# Reading a Binder Interface on NusG, One Replacement at a Time

The target is a putative transcription antitermination protein NusG from Sphingomonadaceae, and the sequence shown may be only one domain of it.

Target sequence: MAASRGQNALQWYVAETLPRQEHVAIQNLKRQQFKSFCPRFRKVKRHGRRVETVLAPLFPGYVFVSFDRDRHPWRSIYGTRGVKRLAGIDSARPWPVPEAAMQQILSRCEDGVVTKMADSFEPGQQVRLINGPFAQKIASVESLDDKGRVLILLEIMGHKRVLKVNEGSIMSCSAK

Starting binder, a 68-residue minibinder: SLTEAQRAYIIAMMRLMAKLPPGKAELISIREVPNADIPGGRVFLVRYMVRGKQYALEIPKSEVDRIR

Co-folded model of the target and the binder:
Amino acid sequence: MAASRGQNALQWYVAETLPRQEHVAIQNLKRQQFKSFCPRFRKVKRHGRRVETVLAPLFPGYVFVSFDRDRHPWRSIYGTRGVKRLAGIDSARPWPVPEAAMQQILSRCEDGVVTKMADSFEPGQQVRLINGPFAQKIASVESLDDKGRVLILLEIMGHKRVLKVNEGSIMSCSAK
Amino acid sequence: SLTEAQRAYIIAMMRLMAKLPPGKAELISIREVPNADIPGGRVFLVRYMVRGKQYALEIPKSEVDRIR
């Protein structure tokens, strides 16, 4: 195993910000040497007859901050300008973001801006499996998971089963 | 069985993910199931609804067990 134990000790946490102060929080967290991240997306704004594309926070009122709970002075985050609190049980026990969920968020972004949609499939949508032991079977989309995979509901011999598949293993049914 | 603190953690993470897409999350179920990616591993499968669409979040049981 080549992974460093120090690298495995870093986790992502969520800092709640004051309203519309995500940029303030990020600036001040970075000045304190905390790796921090505020994902944004391109939003079309209409003001009268003008149409503009602006960058808006994907998670309004939240920024992500990475630290080692045992080695970094993370308690200073509570006094950081723009930061309201860390999400957690209390101020001593912040909750780490599950690694898979954080990777899902990061994988959708390039340079902090969302470039990939969360889902190409909608719940209730019928899909056809392309490969695997259930190839050619029709299933319905149940949900999308935190890793960008699709949970499908497949009925086999009268029994419903939930399967998790990659998007490349399914295709939309073209019939309408 | 989930403790009160563990359940609160799961719900908080569900609500975080419900910001993508934006909306209020309504919990459907929390079930402990085998991890599809790691043989022998277990996850809590959290199903929830946002604006009429269903979503899922998987949290490794080992991560939930650490919540006291």

Every structure, contact and change in binding described here is the output of a computer model judging predicted interfaces; none has been measured.

## 1. Y9K + A56Q + L57M

The first working design is the starting binder. Its Tyr9, on helix 1, packs on the target's Trp95 and Pro96, and its side chain hydrogen-bonds to the backbone of Pro96. On strand 3, binder Ala56 pairs backbone to backbone with the target's Leu144, while Leu57 packs on the target's Asp146. What happens when these become Lys, Gln and Met together?

Prediction: the candidate is strongly disfavored by the calculation, and the starting binder remains the working design. The model finds no reliable way to dock it, so there are no new contacts to read. Lys9 replaces an aromatic ring with a flexible charged chain, which probably suits Trp95 and Pro96 less well, but the three replacements come together and the blame cannot be divided.

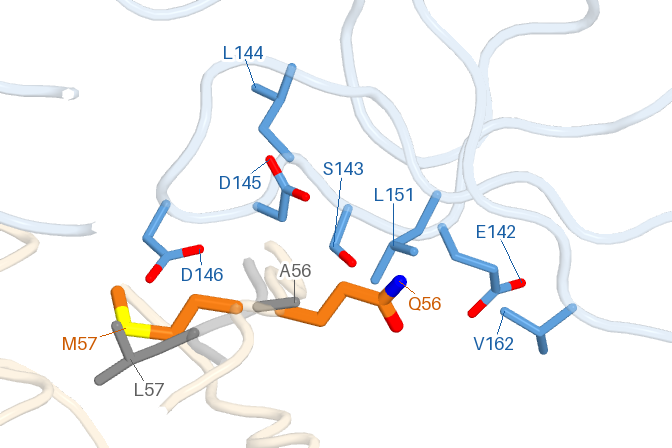
Close-up of A56Q and L57M laid onto the earlier design's pose, with the old side chains in gray, the new ones in orange and target residues including Leu144, Asp145 and Asp146 in blue. These views use one predicted model apiece and draw its polar contacts as dashes; the description keeps to bonds found in a majority of the models.

## 2. N35S + A56G

Binder Asn35 lies in a loop and has no steady contact with the target. Ala56, on strand 3, still pairs through its backbone with the target's Leu144. How does the design respond if Asn35 becomes Ser and Ala56 becomes Gly?

Prediction: computed binding goes up, and both replacements are carried forward. The binder settles into a shifted pose. Ser35 now lightly touches the target's Arg128 and Ile138, and Gly56 grazes Ile130 and Met171 instead of pairing with Leu144. Elsewhere, binder Tyr9 reaches Pro98, Val33 packs on Gln136, and the backbone of Pro34 hydrogen-bonds to Arg128, while Leu20 loses Phe59. Glycine has no side chain, which may help the strand sit differently, but the two replacements are never separated.

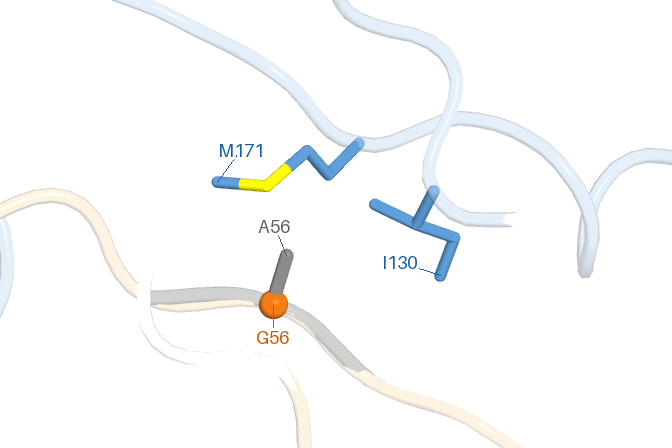
Close-up of A56G, with the old binder laid onto the new pose and the target's Ile130 and Met171 drawn.

## 3. P22K

Binder Pro22 sits in the loop after helix 1 and makes no steady contact. Would a lysine there change anything?

Prediction: this candidate is expected to be a stronger binder, so Lys22 joins the working design. The new side chain packs on the target's Phe41. Nearby on helix 1, Lys19 gains contact with the target's Tyr62, and Leu20 regains Phe59. A likely reason is reach: lysine's long chain can lie against an aromatic ring that proline does not touch.

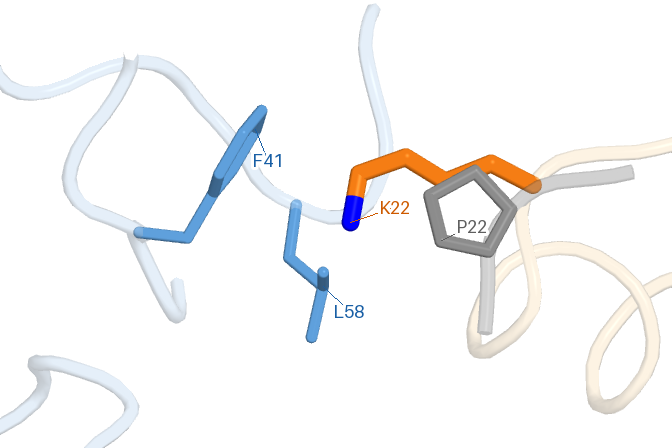
Close-up of P22K, with the target's Phe41 and Leu58 drawn.

## 4. Y9H

In the working design, binder Tyr9 packs on the target's Trp95, Pro96 and Pro98, and its side chain hydrogen-bonds to the backbone of Pro96. Histidine is also aromatic and polar. Can it stand in for tyrosine?

Prediction: the replacement is expected to hurt badly, and Tyr9 stays. The model loses confidence in the whole binding pose, so His9 cannot be assigned any contacts. Since this is a single replacement, the drop belongs to position 9. Histidine's ring is smaller than tyrosine's, and it may cover too little of the Trp95 and proline surface.

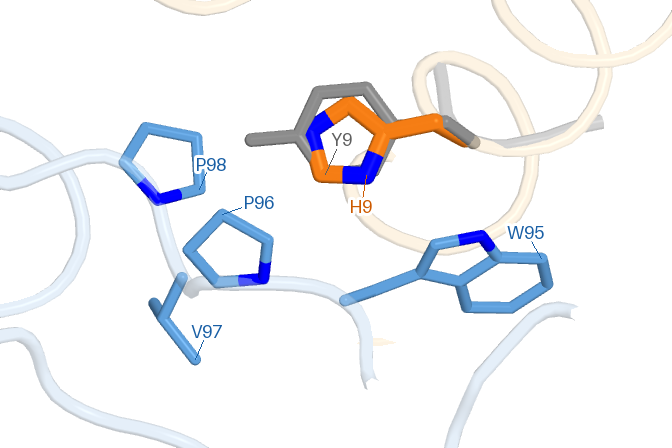
Close-up of Y9H, with the target's Trp95, Pro96, Val97 and Pro98 drawn.

## 5. P60S

Binder Pro60 is on strand 3 and has no steady contact with the target. Does it matter if it becomes serine?

Prediction: predicted affinity increases, and Ser60 is kept. Ser60 makes no steady contact either. The visible changes are at its neighbors: binder Leu57 now packs on the target's Ala101, and Glu63, on helix 2, packs on Pro98. The benefit therefore seems indirect, perhaps because serine restricts the backbone less than proline does.

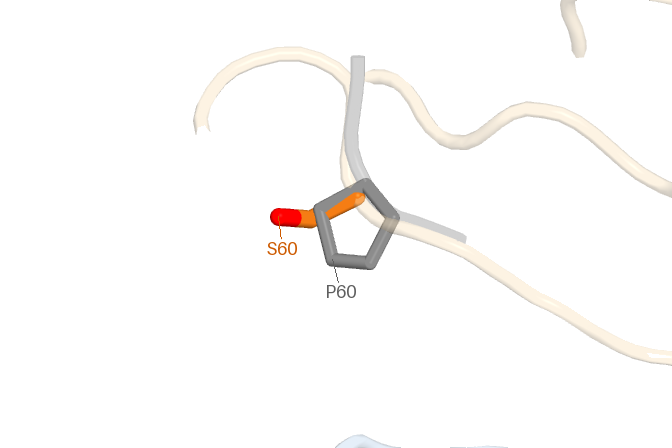
Close-up of P60S, where no target residue is close enough to be drawn.

## 6. S29D

Binder Ser29, on strand 1, has no steady contact with the target. What does a negative charge do at this position?

Prediction: the calculation sees essentially no difference, and Ser29 stays in the working design. Asp29 makes no steady contact. Binder Arg47 picks up packing on the target's Ile130, without any clear gain in computed binding. A residue this far from the target probably has little direct say in the interface.

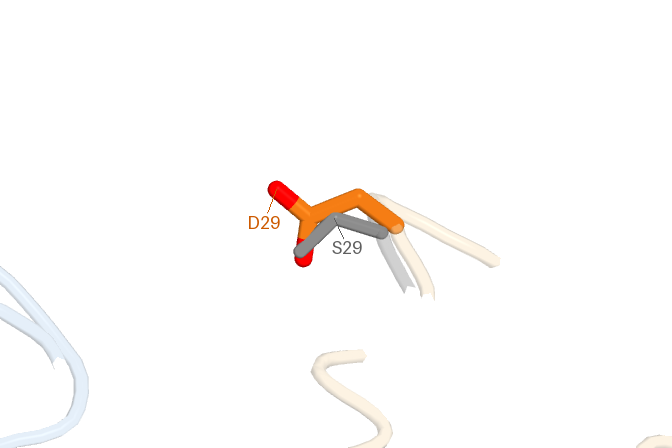
Close-up of S29D, where no target residue is close enough to be drawn.

## 7. M17W

Binder Met17, on helix 1, packs on the target's Ala101, Gln104 and Ile105. What if this flexible side chain becomes the much larger tryptophan?

Prediction: computed binding stays about level, so Met17 is retained. Trp17 packs on Val97 and Ala101 but no longer on Gln104 or Ile105. Binder Leu16 gains the target's Tyr62, while Leu57 gives up Ala101. The gains and losses may roughly cancel, since both side chains offer greasy surface to this patch.

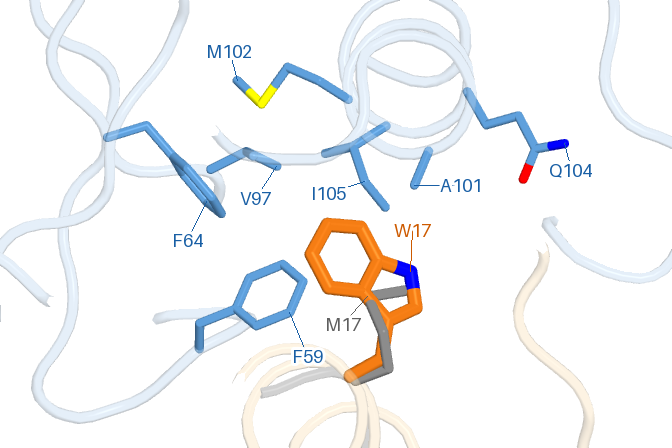
Close-up of M17W, with target residues including Val97, Ala101, Gln104 and Ile105 drawn.

## 8. Y9W

Position 9 comes up again. Tyr9 now packs on the target's Trp95 and Pro98, with its side chain hydrogen-bonded to the backbone of Pro96. How does tryptophan compare?

Prediction: the candidate is expected to bind about as well as the working design, which keeps Tyr9. Trp9 packs on Trp95, Pro96 and Pro98 and preserves the hydrogen bond to the backbone of Pro96. Binder Ile67 gains Pro96, while Ala8 loses Trp95. Tryptophan, like tyrosine, combines a large aromatic surface with a polar group, which plausibly explains why it is tolerated here.

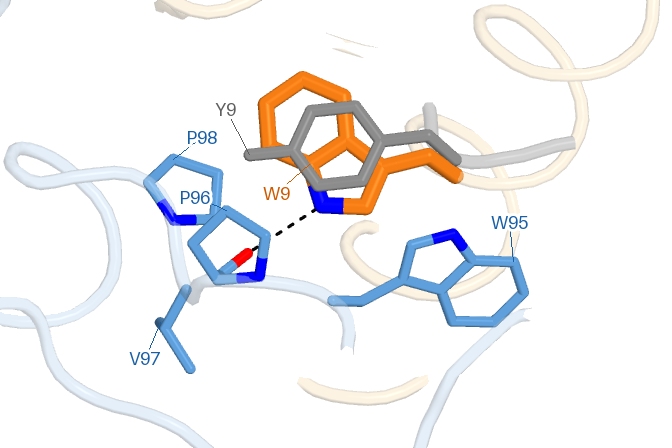
Close-up of Y9W, with the target's Trp95, Pro96, Val97 and Pro98 drawn.

## 9. R31N + D37M + I59V

Three binder positions change at once. Arg31, on strand 1, packs on the target's Gln136. Asp37, in a loop, packs on and hydrogen-bonds to Ser174, with a further hydrogen bond to the backbone of Ala175. Ile59, on strand 3, packs on Pro98. What is the combined effect of Asn, Met and Val?

Prediction: the trio is favored by the calculation, and all three replacements enter the working design. Asn31 keeps its packing on Gln136 and adds a hydrogen bond to it. Met37 trades hydrogen bonds for packing on Cys173, Ser174 and Ala175, and Val59 still packs on Pro98. Binder Ile38 also gains Lys176, and Arg47 gains Ile130. Methionine's greasy chain may suit the small residues around Cys173, though no candidate tests the three replacements apart.

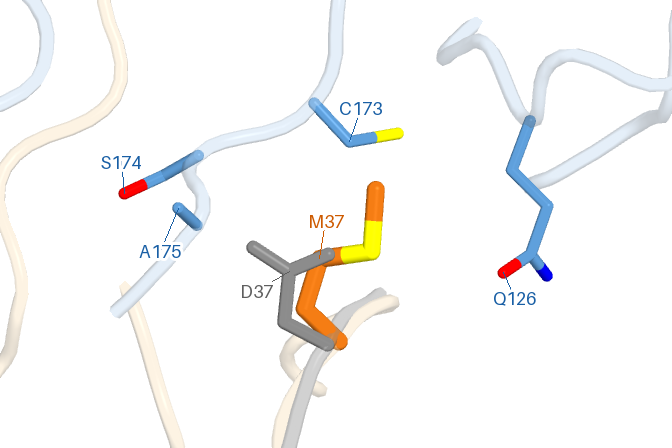
Close-up of D37M, with the target's Gln126, Cys173, Ser174 and Ala175 drawn.

## 10. E58Q + E63R + I67Q

Binder Glu58, on strand 3, forms a salt bridge with the target's Arg128, packs on Met171, Cys173 and Ser174, and hydrogen-bonds through its side chain to the backbone of Ser174. Glu63, on helix 2, packs on Pro98 and hydrogen-bonds to the backbone of Glu99. Ile67, in a loop, packs on Trp95. What follows if they become Gln, Arg and Gln?

Prediction: predicted affinity decreases sharply, and none of the three is adopted. Gln58 only grazes Pro98 and Ala100. Arg63 does find partners, including a salt bridge with the target's Glu99, while Gln67 lightly touches Trp95 and Pro96. Binder Asn31 loses Gln136 as well. Glutamine carries no charge, so losing the pairing with Arg128 is a plausible contributor, but this candidate alone cannot isolate it.

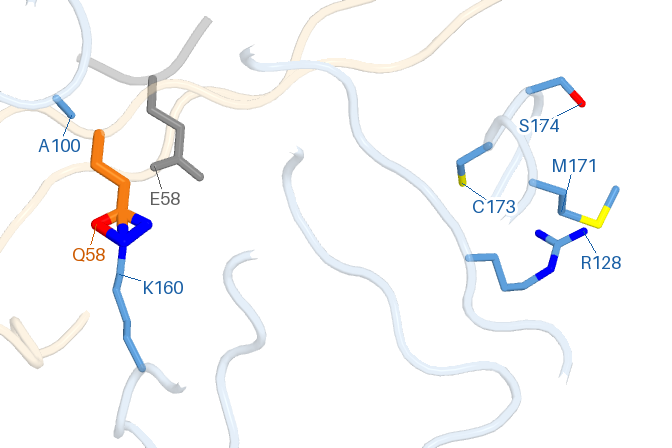
Close-up of E58Q, with target residues including Ala100, Arg128, Met171 and Ser174 drawn.

## 11. L20I

Binder Leu20, near the end of helix 1, packs on the target's Leu58 and Phe59. Does its close relative isoleucine behave differently?

Prediction: no meaningful change is expected, and Leu20 remains. Ile20 still packs on Phe59 but drops Leu58. The two side chains are alike in size and greasiness, which probably accounts for the even result.

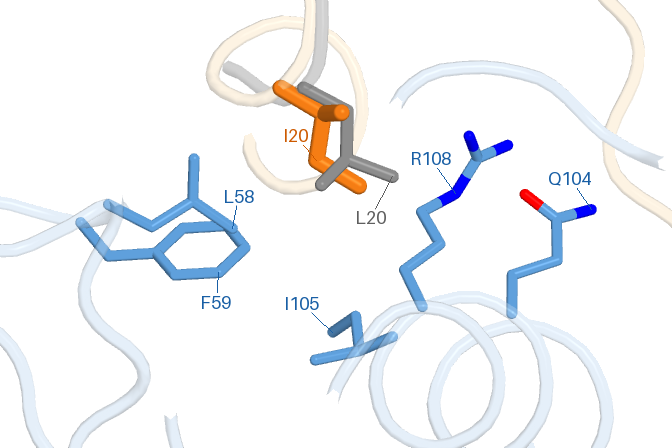
Close-up of L20I, with target residues including Leu58, Phe59 and Ile105 drawn.

## 12. K22I

Lys22, now part of the working design, packs on the target's Phe41. Isoleucine is greasy too, but shorter and uncharged. Does it serve as well?

Prediction: the candidate is expected to be a weaker binder, and Lys22 stays. Ile22 has no steady contact with the target, and binder Arg47 also loses Ile130. The shorter side chain probably falls short of Phe41, as proline did at the same position.

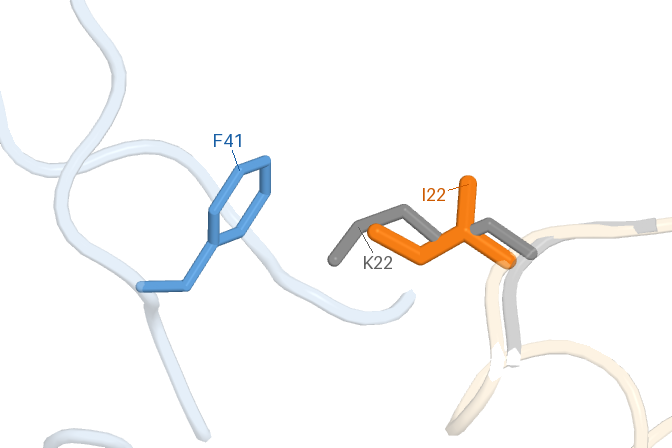
Close-up of K22I, with the target's Phe41 drawn.

## 13. R47S

Binder Arg47, on strand 2, packs on the target's Ile130 and hydrogen-bonds through its side chain to that residue's backbone. What if it is cut back to serine?

Prediction: computed binding barely moves, and Arg47 is kept. Ser47 makes no steady contact, and binder Asn31 loses Gln136. In exchange, binder Ile38 packs on Ala175, Leu45 packs on Met171, and the Gln54 side chain hydrogen-bonds to the backbone of Ile130. These new contacts may offset the loss of arginine's long side chain.

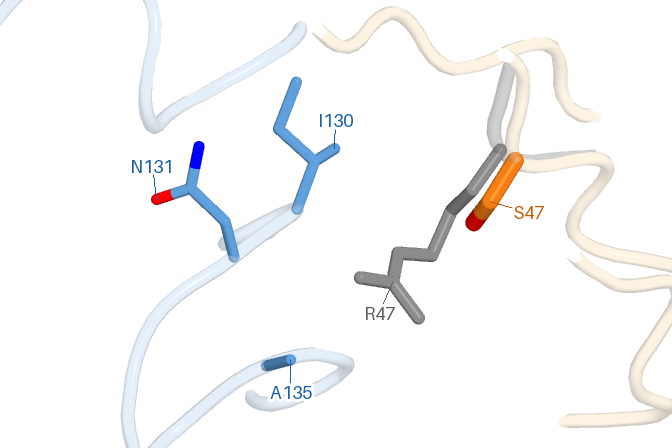
Close-up of R47S, with the target's Ile130, Asn131 and Ala135 drawn.

## 14. E58A

Glu58 is now changed alone. It still has its salt bridge with the target's Arg128, its packing on Met171, Cys173 and Ser174, and its side-chain hydrogen bond to the backbone of Ser174. What does alanine do?

Prediction: the replacement is disfavored by the calculation, and Glu58 stays. The pose shifts, leaving Ala58 barely in touch with the target's Ala100. Binder Asn31 and Val33 both lose Gln136. Alanine has neither the charge to pair with Arg128 nor the length to replace the other contacts, which is the likeliest reason for the drop.

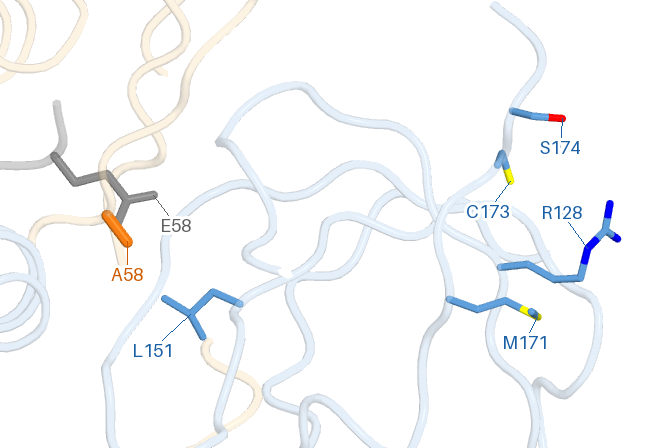
Close-up of E58A, with target residues including Arg128, Met171, Cys173 and Ser174 drawn.

## 15. S35Q

Binder Ser35, in a loop, lightly touches the target's Arg128 and Ile138. Can the longer, polar glutamine do more?

Prediction: the calculation rates the two about equal, so Ser35 stays. The Gln35 side chain hydrogen-bonds to the backbone of the target's Lys176, but binder Arg47 loses its packing on Ile130. One contact may simply pay for the other.

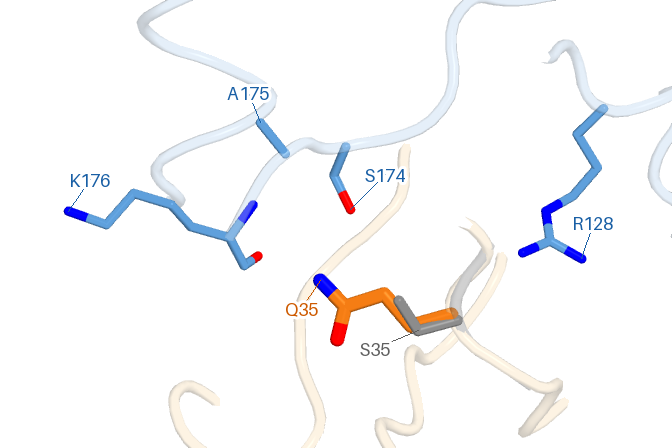
Close-up of S35Q, with the target's Arg128, Ser174, Ala175 and Lys176 drawn.

## 16. A8I + Y9I + A36M

On helix 1, binder Ala8 packs on the target's Trp95, and Tyr9 packs on Trp95 and Pro98 with its side-chain hydrogen bond to the backbone of Pro96. Ala36, in a loop, packs on Ile138 and Cys173. What if all three take larger or greasier side chains?

Prediction: the combination is expected to hurt severely, and the working design is unchanged. No trustworthy pose emerges, so the new contacts are unknown. Isoleucine at position 9 has neither an aromatic ring nor a hydrogen-bonding group, a plausible part of the problem, but the shares of Ile8 and Met36 remain open.

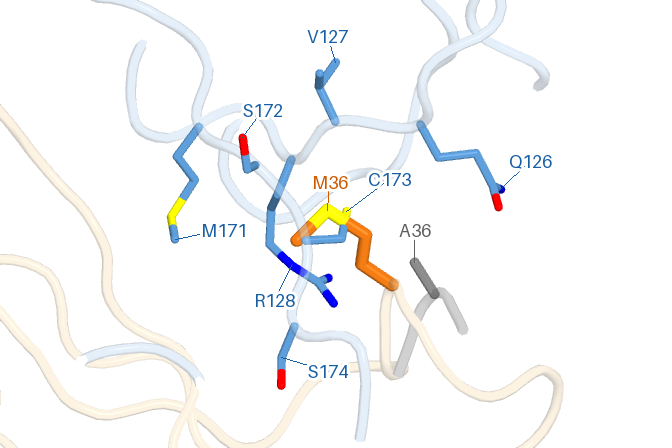
Close-up of A36M laid onto the earlier design's pose, with target residues including Arg128, Met171 and Cys173 drawn.

## 17. K19M + L20F + L45M

Binder Lys19 packs on the target's Phe59, and its helix 1 neighbor Leu20 packs on Leu58 and Phe59. Leu45, on strand 2, packs on Arg128 and Gln136. How do Met, Phe and Met fare in their place?

Prediction: computed binding goes down steeply, and all three replacements are dropped. Once more the model cannot place the binder with confidence. The larger Phe20 may crowd a spot where isoleucine was tolerated, but nothing here separates it from the other two.

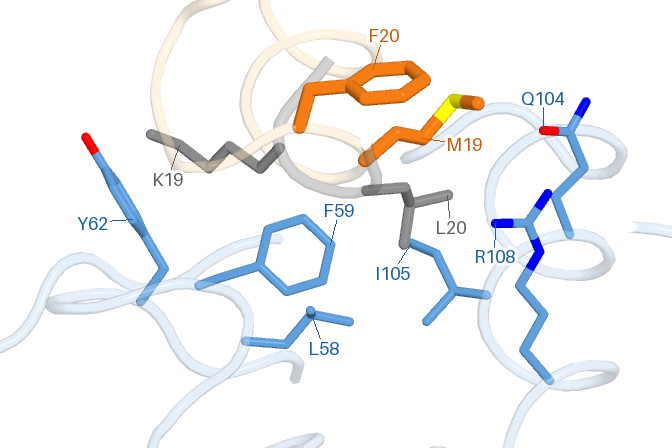
Close-up of K19M and L20F laid onto the earlier design's pose, with target residues including Leu58, Phe59 and Tyr62 drawn.

## The design that results

The best design is the one reached with R31N + D37M + I59V, which also carries N35S, A56G, P22K and P60S. It is predicted to bind far more strongly than the starting binder, and the model is confident in its interface.

Final binder: SLTEAQRAYIIAMMRLMAKLPKGKAELISINEVPSAMIPGGRVFLVRYMVRGKQYGLEVSKSEVDRIR

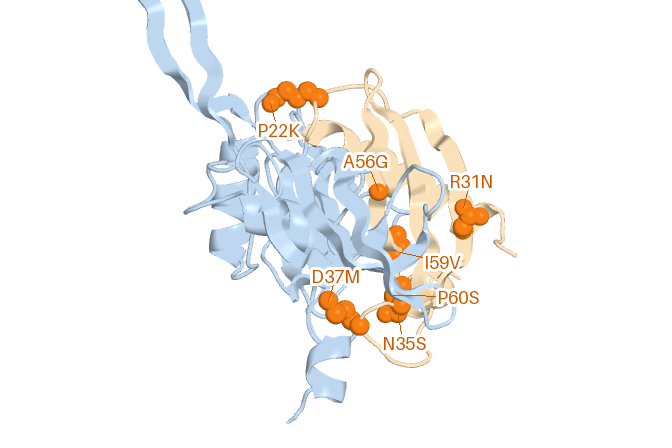
The whole final complex, with the target in pale blue, the binder in pale orange and the side chains that differ from the start shown as orange spheres.

## What this target wants from a binder

The predictions favor a large aromatic side chain with a polar group at binder position 9, against the target's Trp95, Pro96 and Pro98. Tyrosine and tryptophan score alike, while histidine alone is strongly disfavored. Lysine and isoleucine appear only in failing combinations, so the case against them is weaker.

At position 58, they favor a glutamate that can pair with the target's Arg128 and reach Ser174. Alanine alone costs predicted affinity; glutamine fails only alongside other replacements. At position 22, a long lysine that reaches Phe41 is preferred to proline or isoleucine.

Greasy side chains suit positions 17 and 20, near Ala101 and Phe59, with some freedom: methionine or tryptophan at 17, leucine or isoleucine at 20. Positions 35 and 47 also tolerate change, so a visible contact is not always a valuable one. Methionine at 37 and glycine at 56 belong to improved combinations, but their own shares are unknown. Serine at 60 helps without touching the target, a reminder that residues outside the interface can matter.

What the predictions advise against is shrinking the ring at position 9, removing the acid at 58 or shortening the side chain at 22. Changing several contact residues at once also makes a failure hard to interpret.